Tuning a minibinder against a gammaproteobacterial ComF family protein

Target, ComF family protein: MVCGVCLQHPPAFDAVCCPYLFKGPITQIIHNIKHSTKVKGLREIESQLIHLLAQHDFDAIIPLPYHWLKLLRRGHSPTHTISRHLAKQLQVPIIHGLKRSKATQSQQGLDKPQRQRNMRKAFAPTGQSPSLKGLNLLLVDDVLTTGATAHAAALELKRLGAKSVILGCLARTPLS

Starting binder: QELIEKFKEFMEELKDATLEEFKEKLKDYDPDIQKFFKEMEEENGDLDEDTLKEMKEAADKLQ

Predicted complex (target, then binder):
């Protein structure tokens, strides 16, 4: 299933595995994950995500990269924390294959179509990552909202030769 | 919060440092700062001149 925005331009990710809607008690658990690596309830949410993911085969996990300022403010990367647990349970390696590209620093005044075009360059390969050609990848985010960031990341992974990109997240915002 | 204060101190001490001097000083600096930069490079790629400049400019604005 893709979000409403992605229906006009199919997302680069091939599927979404997401066990919860981002509402009710789930919002508090995920809020706590953004500020700590040890959060009550996280393992149960991850267990449900793992159940969905078990129907697919993955060669590696790609955490969605966090900008350094967010990392500084939170003291950790939620996507890396989630990815470590998933990697252990699924027995697949983590590849830090993406970085945030500086070419996406916003220019004031861009409208939404121009922002979406600029988001195509939001990510670049890291210089030290192994080849992604032909791999089945699990892209990890904590919450799926519009999907724009995940789309941009998946697009870059596909440009690098990935065979498939499945998005795994803990929760997504409800569609209206 | 304590990490942000340590980060601001580090940026101020090395305000005029080159990237090489910055990386050399980092080897002996506070372990929390070392961990932050290690995790940052894992997530964002090796520290480069442009990123260091951004960090120095942002440091005075952090709370």
């Amino acid at each position: 299933m893709v979000c409403g925005v992605c229906l006009q331009h199919p997302p680069a990710f091939d599927a979404v595995c997401c066990p919860y809607l981002f509402k009710g008690p789930i919002t508090q658990i995920i809020h706590n994950i953004k500020h700590s690596t040890k959060v009550k309830g996280l393992r149960e949410i991850e267990s449900q995500l793992i159940h969905l993911l078990a129907q697919h085969d993955f060669d590696a996990i790609i955490p969605l990269p966090y900008h350094w300022l967010k990392l500084l403010r939170r003291g950790h990367s939620p996507t890396h924390t989630i990815s470590r647990h998933l990697a252990k349970q699924l027995q697949v390696p983590i590849i830090h294959g993406l970085k945030r590209s500086k070419a996406t620093q916003s220019q004031q005044g861009l409208d939404k179509p121009q922002r979406q075009r600029n988001m195509r360059k939001a990510f670049a390969p890291t210089g030290q990552s192994p080849s992604l050609k032909g791999l089945n990848l699990l892209l990890v985010d904590d919450v799926l909202t519009t999907g724009a960031t995940a789309h941009a990341a998946a697009l870059e992974l596909k440009r690098l030769g990935a065979k498939s990109v499945i998005l795994g997240c803990l929760a997504r915002t409800p569609l209206s | 919060q304590e990490l942000i204060e340590k980060f601001k101190e580090f940026m101020e001490e090395l305000k005029d440092a080159t990237l090489e001097e910055f990386k050399e000083k980092l080897k002996d600096y506070d372990p929390d700062i070392q961990k932050f930069f290690k995790e940052m490079e894992e997530e964002n790629g090796d520290l480069d001149e442009d990123t260091l400049k951004e960090m120095k400019e942002a440091a005075d604005k952090l709370q």

The structures and binding effects described here, however plausible, are computed rather than measured.

1. The first parent, or best design so far, is the starting binder. What happens with aspartate in place of its Phe7?

Result: Predicted affinity decreases sharply, and the swap is dropped. Phe7, in helix 1, rests against target Trp68 and Leu72, whereas the variant cannot be placed reliably. A short, charged side chain probably suits this greasy patch poorly.

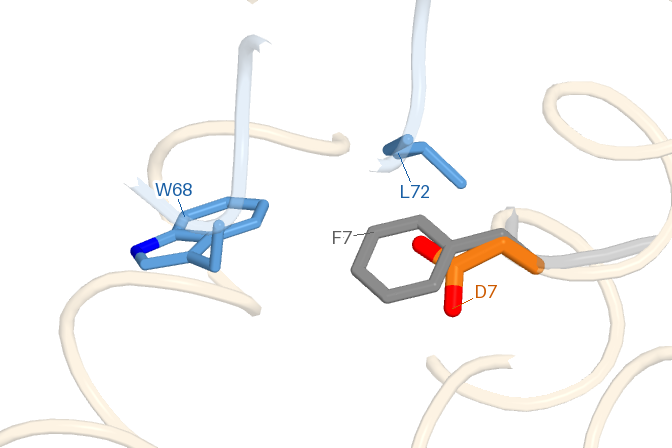
Aspartate (orange) in place of Phe7 (gray), overlaid on the parent's pose, with target Trp68 and Leu72 in blue. Each close-up shows one of several predicted models, with close polar atoms joined by dashes; the text counts only contacts that most of the models share.

2. What does tyrosine in place of Glu39 do in the binder's helix 3?

Result: Predicted affinity is about the same, so the parent stays. Glutamate grazes target Leu71, Gly75 and His76. Tyrosine settles against His76, apparently to little benefit.

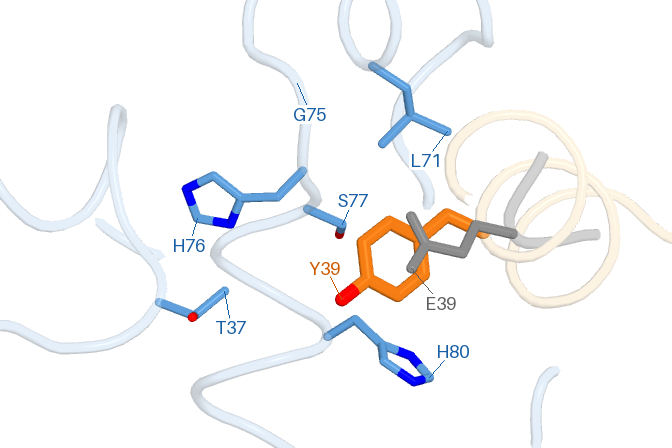
Tyrosine in place of Glu39, near target Leu71, Gly75 and His76.

3. How does the binder fare with methionine in place of Phe7 and glycine in place of Asn44?

Result: The modelled interaction gets weaker, and neither swap is kept. No dependable pose emerges. Methionine lacks the ring that meets target Trp68 and Leu72, and glycine lacks a side chain to hydrogen-bond with the backbone of target Tyr66. Either loss could matter.

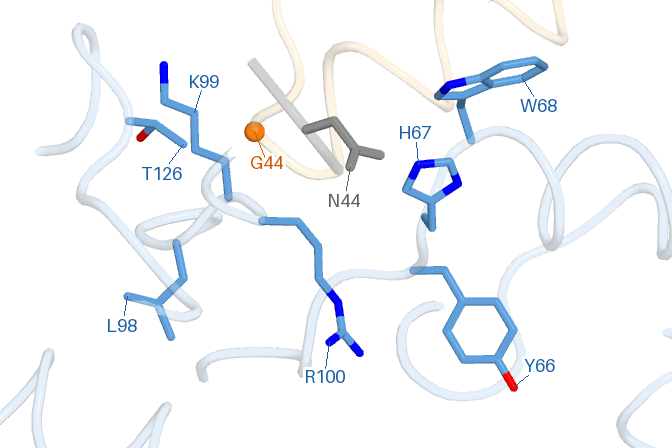
Glycine in place of Asn44, overlaid on the parent's pose near target Tyr66, His67 and Trp68.

4. What about lysine in place of Glu42 with tyrosine in place of Ala58?

Result: Predicted binding hardly changes, and the parent stands. Lysine leans on target His96, which glutamate only brushes. Tyrosine, in helix 4, extends alanine's contact with target Trp68 to Leu69 and Leu72. Binder Asp46 loses its hydrogen bond to target Gln128, and the added packing brings no net gain.

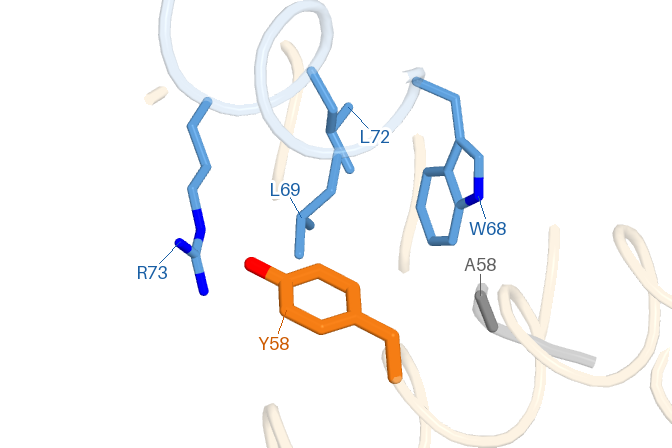
Tyrosine in place of Ala58, beside target Trp68, Leu69 and Leu72.

5. What follows from leucine in place of Phe7 and tyrosine in place of Asn44?

Result: The pair is predicted to destabilize the complex greatly and is discarded. With no reliable pose, the cause is uncertain: leucine may cover target Trp68 and Leu72 less well, or tyrosine may be too bulky beside the backbone of target Tyr66.

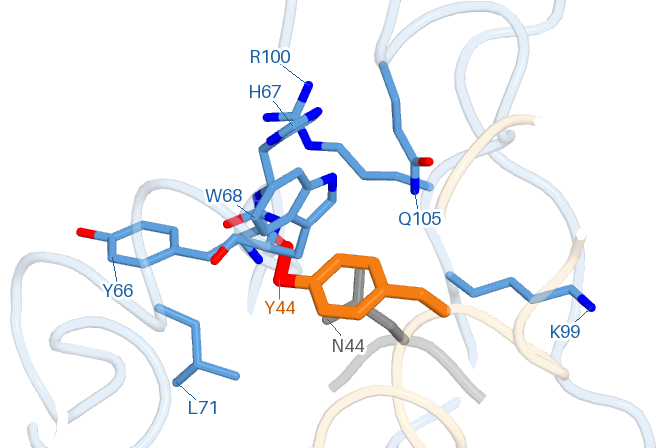
Tyrosine in place of Asn44, near target Tyr66, His67 and Trp68.

6. What if the binder has methionine in place of Ile4, glycine in place of Asp46 and asparagine in place of Glu54?

Result: By the model, it is far less likely to bind, and the parent remains. The variant's placement is unresolved. In the parent, Ile4 skims target Leu72 and Arg73, Asp46 hydrogen-bonds to target Gln128, and Glu54 to target His67 and Trp68. Disturbing those bonds may contribute.

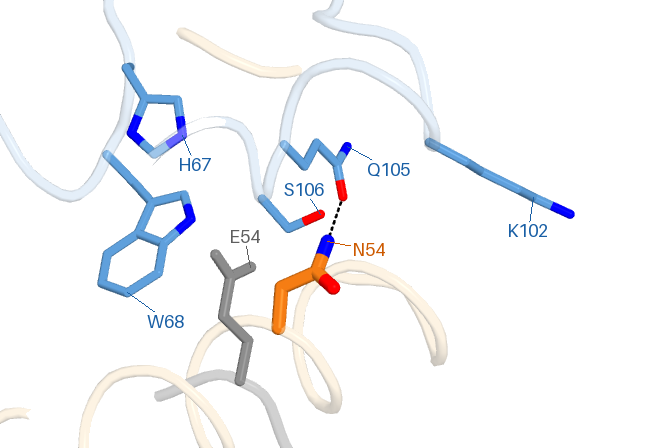
Asparagine in place of Glu54, near target His67 and Trp68.

7. How does phenylalanine in place of Glu43, in helix 3, affect the binder?

Result: Predicted affinity increases, and this design becomes the parent. Glutamate lies only loosely against the target, while phenylalanine nestles against target Pro63, His80, Arg84 and His96. A ring probably fills this site better and avoids the cost of burying a charge.

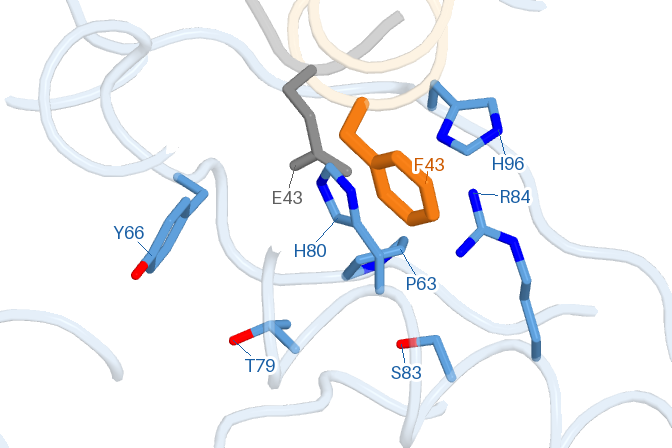
Phenylalanine in place of Glu43, among target Pro63, His80, Arg84 and His96.

8. What comes of aspartate in place of Glu39, proline in place of Phe43 and proline in place of Thr51?

Result: The modelled interaction gets much weaker, and all are dropped. No trustworthy pose is found. Parent Glu39 now hydrogen-bonds to target His80 and forms a salt bridge with target Arg84, which aspartate may not reach. The prolines remove the Phe43 ring and could distort helices 3 and 4.

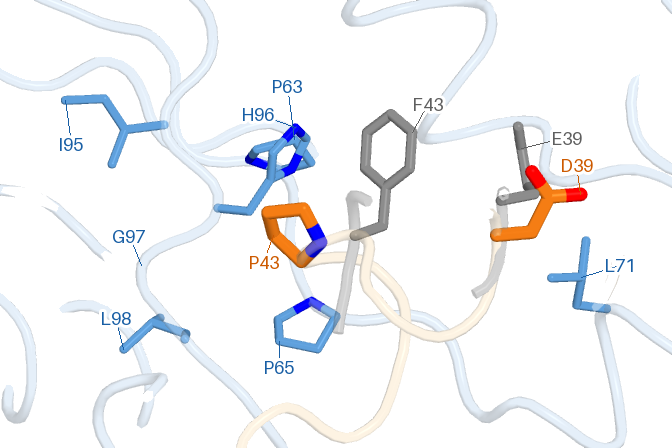
Proline in place of Phe43 and aspartate in place of Glu39, overlaid on the parent's pose near target Pro63, Leu71 and His96.

9. What happens with isoleucine in place of Glu42, arginine in place of Lys56 and lysine in place of Asp60?

Result: Together they are predicted to boost binding, and all carry forward. Isoleucine still touches target His96, but gives up a backbone hydrogen bond there and a salt bridge with target Arg84. Binder positions 56 and 60 make no lasting contact. Binder Phe43 gains contact with target Pro65 and a backbone hydrogen bond with target Arg100, while binder Phe7 leaves target Trp68. This resettling may help, but no swap can be credited alone.

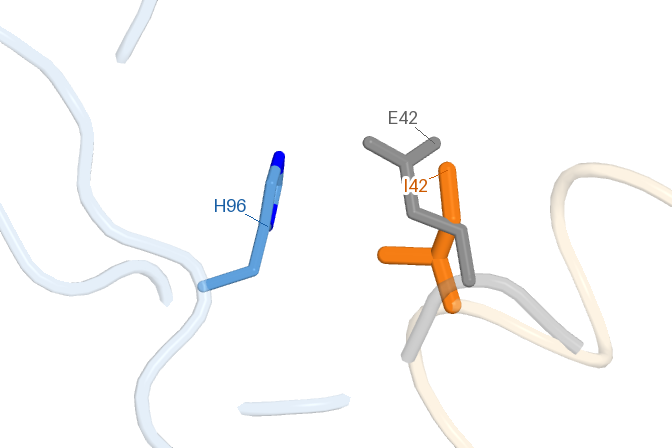
Isoleucine in place of Glu42 beside target His96, with the old binder overlaid on the new pose.

10. How do alanine in place of Leu3 and lysine in place of Asn44 fare?

Result: Predicted affinity decreases steeply, so the parent stays. Alanine scarcely reaches target Leu72, where leucine rests. Lysine forfeits asparagine's hydrogen bonds to the backbone of target Tyr66 and Trp68, and merely grazes the like-charged target Arg100. Both losses plausibly contribute.

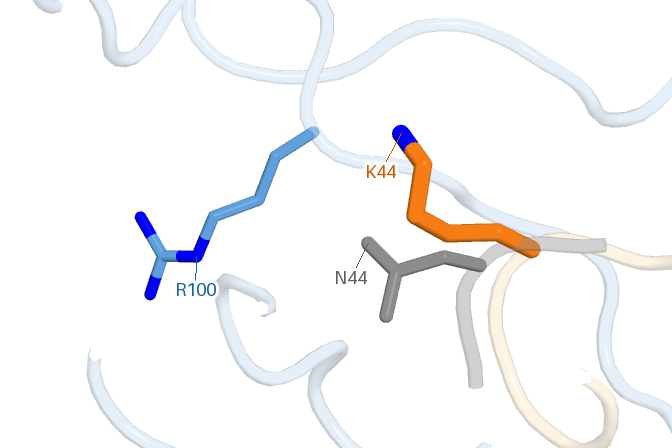
Lysine in place of Asn44 beside target Arg100, with the old binder overlaid on the new pose.

11. What does tyrosine in place of Phe36 do in helix 3?

Result: The swap is predicted to stabilize the complex and is kept. The ring still lies against target Leu71 and Leu72, while packing against target Trp68 gives way to a hydrogen bond with its backbone. Binder Thr51 and Glu54 also gain contact with that tryptophan. The hydroxyl probably supplies a polar anchor at the hydrophobic patch's edge.

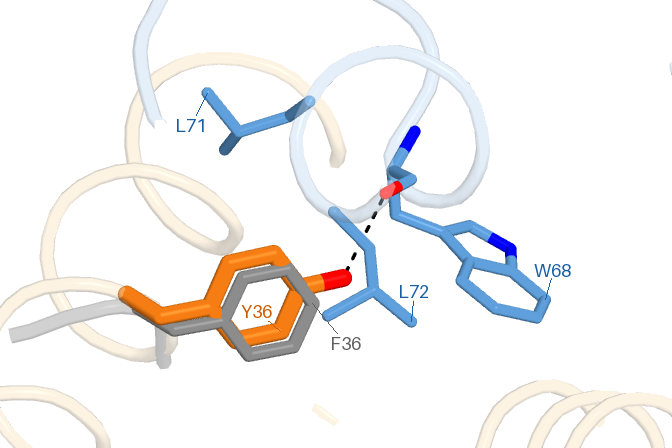
Tyrosine in place of Phe36, beside target Trp68, Leu71 and Leu72.

12. What about glutamate in place of Phe43 with leucine in place of Asn44?

Result: This pair is predicted to diminish binding greatly and is set aside. Glutamate hydrogen-bonds to target Ser77 but loses target Pro63, Pro65, Tyr66, His96 and Arg100 as partners. Leucine touches target Pro65, Tyr66 and Trp68, yet its side chain cannot form asparagine's hydrogen bonds. The polar and nonpolar groups seem to be in each other's places.

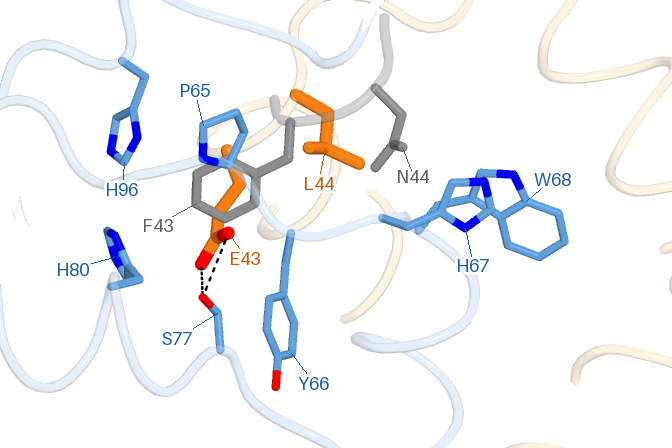
Glutamate in place of Phe43 and leucine in place of Asn44, near target Tyr66, Trp68, Ser77 and His80.

13. How does a binder loop respond to proline in place of Asp46?

Result: The modelled interaction is essentially unchanged, and the parent is retained. Aspartate by now only brushes target Lys102, and proline has no steady partner, so little seems to be at stake.

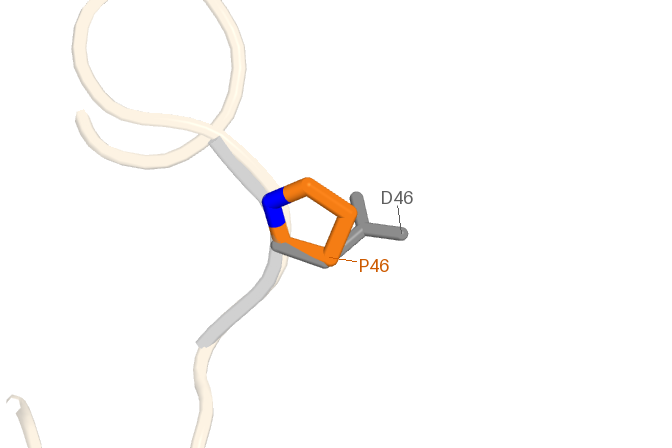
Proline in place of Asp46, with no target residue close enough to draw.

14. What follows from threonine in place of Glu2 and histidine in place of Glu54?

Result: The design is more likely to bind, by the model, and becomes the parent. Binder position 2 has no steady contact either way. Histidine, in helix 4, stays against target Trp68 and adds target Ser106, while binder Asn44 trades contact with target Arg100 for a backbone hydrogen bond to target Gln105. Histidine's ring may suit the neighbouring tryptophan, though this round does not separate the swaps.

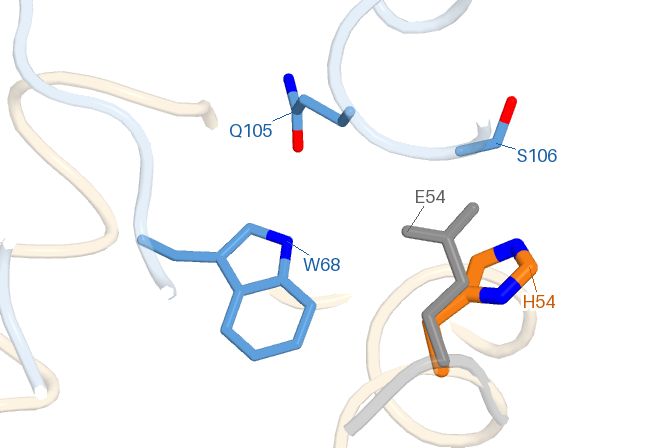
Histidine in place of Glu54, near target Trp68, Gln105 and Ser106.

15. What is the effect of glutamate in place of Met55, in helix 4?

Result: Predicted affinity decreases greatly, so methionine stays. Both side chains touch target Trp68, but burying a carboxylate against that ring is probably costly. Hydrogen bonds also vanish between binder Tyr36 and target Trp68, and between binder Glu39 and target His80.

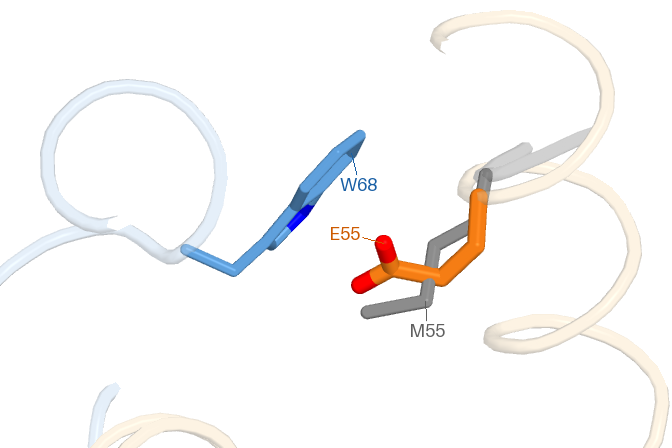
Glutamate in place of Met55, beside target Trp68.

16. What if the binder has arginine in place of Tyr36, tyrosine in place of Phe43 and asparagine in place of Asp48?

Result: The swaps are predicted to destabilize the complex severely, and none is kept. The binding pose is uncertain. Arginine may suit target Leu71 and Leu72 poorly, the hydroxyl may crowd the site around binder position 43, and asparagine cannot keep the salt bridge to target Lys102.

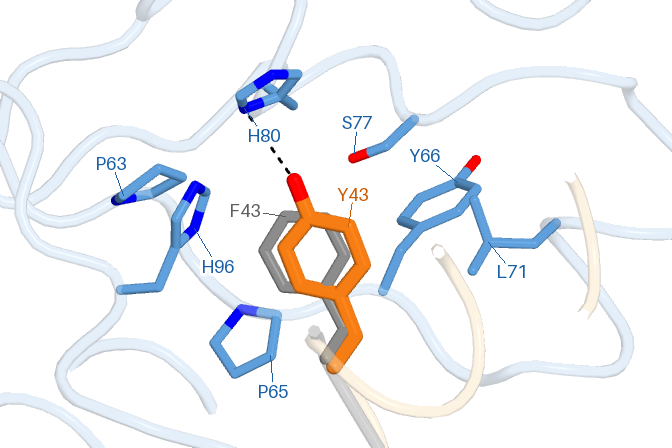
Tyrosine in place of Phe43, among target Pro63, Pro65, His80 and His96.

17. What comes of glutamine in place of Glu39, glutamate in place of Met40 and asparagine in place of Asp48?

Result: The modelled interaction gets far weaker, and the parent stands. Glutamine still touches target Leu71 but loses the hydrogen bond to target His80. Glutamate sets a charge against target Trp68, and asparagine gives up the salt bridge to target Lys102. Any of these could contribute.

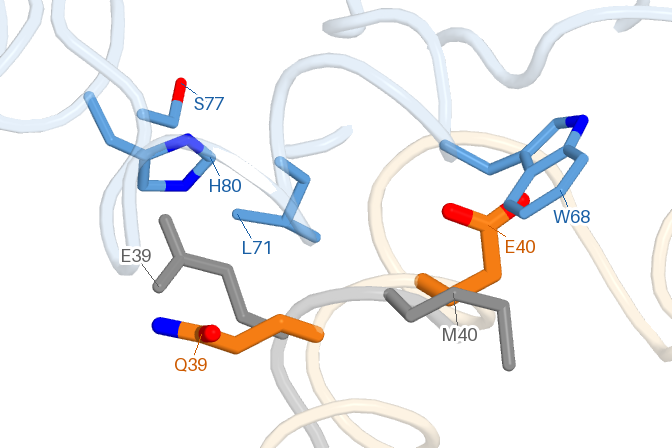
Glutamine in place of Glu39 and glutamate in place of Met40, near target Trp68, Leu71 and His80.

The best design overall comes from round 14, with predicted binding far stronger than at the start. It carries Thr2, Tyr36, Ile42, Phe43, His54, Arg56 and Lys60.

Final binder: QTLIEKFKEFMEELKDATLEEFKEKLKDYDPDIQKYFKEMEIFNGDLDEDTLKHMREAAKKLQ

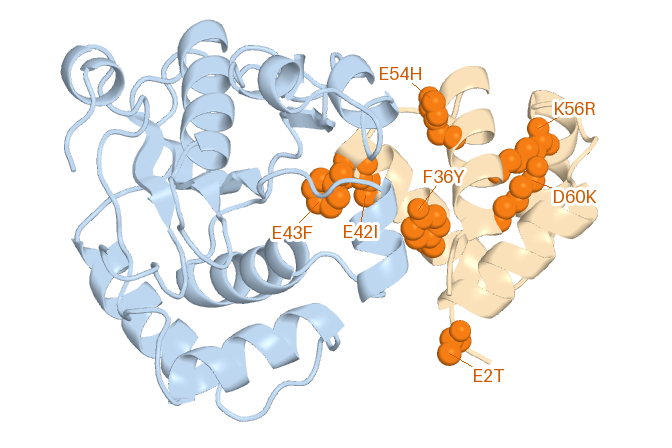
The final complex, with the target pale blue, the binder pale orange and side chains that differ from the start as orange spheres.

The predictions favor a binder that covers target Trp68, Leu71 and Leu72 with hydrophobic or aromatic side chains, here Leu3, Phe7, Tyr36, Met40, His54, Met55 and Ala58. Single swaps support phenylalanine over glutamate at binder position 43, beside target Pro63, His80 and His96, and tyrosine at 36, where it bonds to the target backbone. Combined swaps suggest keeping binder Asn44 for its hydrogen bonds to that backbone, Glu39 for target His80 and Asp48 for target Lys102.

The predictions disfavor acidic residues at binder positions 7 and 55 and, less certainly, at 40. Prolines within the contacting helices also look best avoided, although they appear only in a combined swap.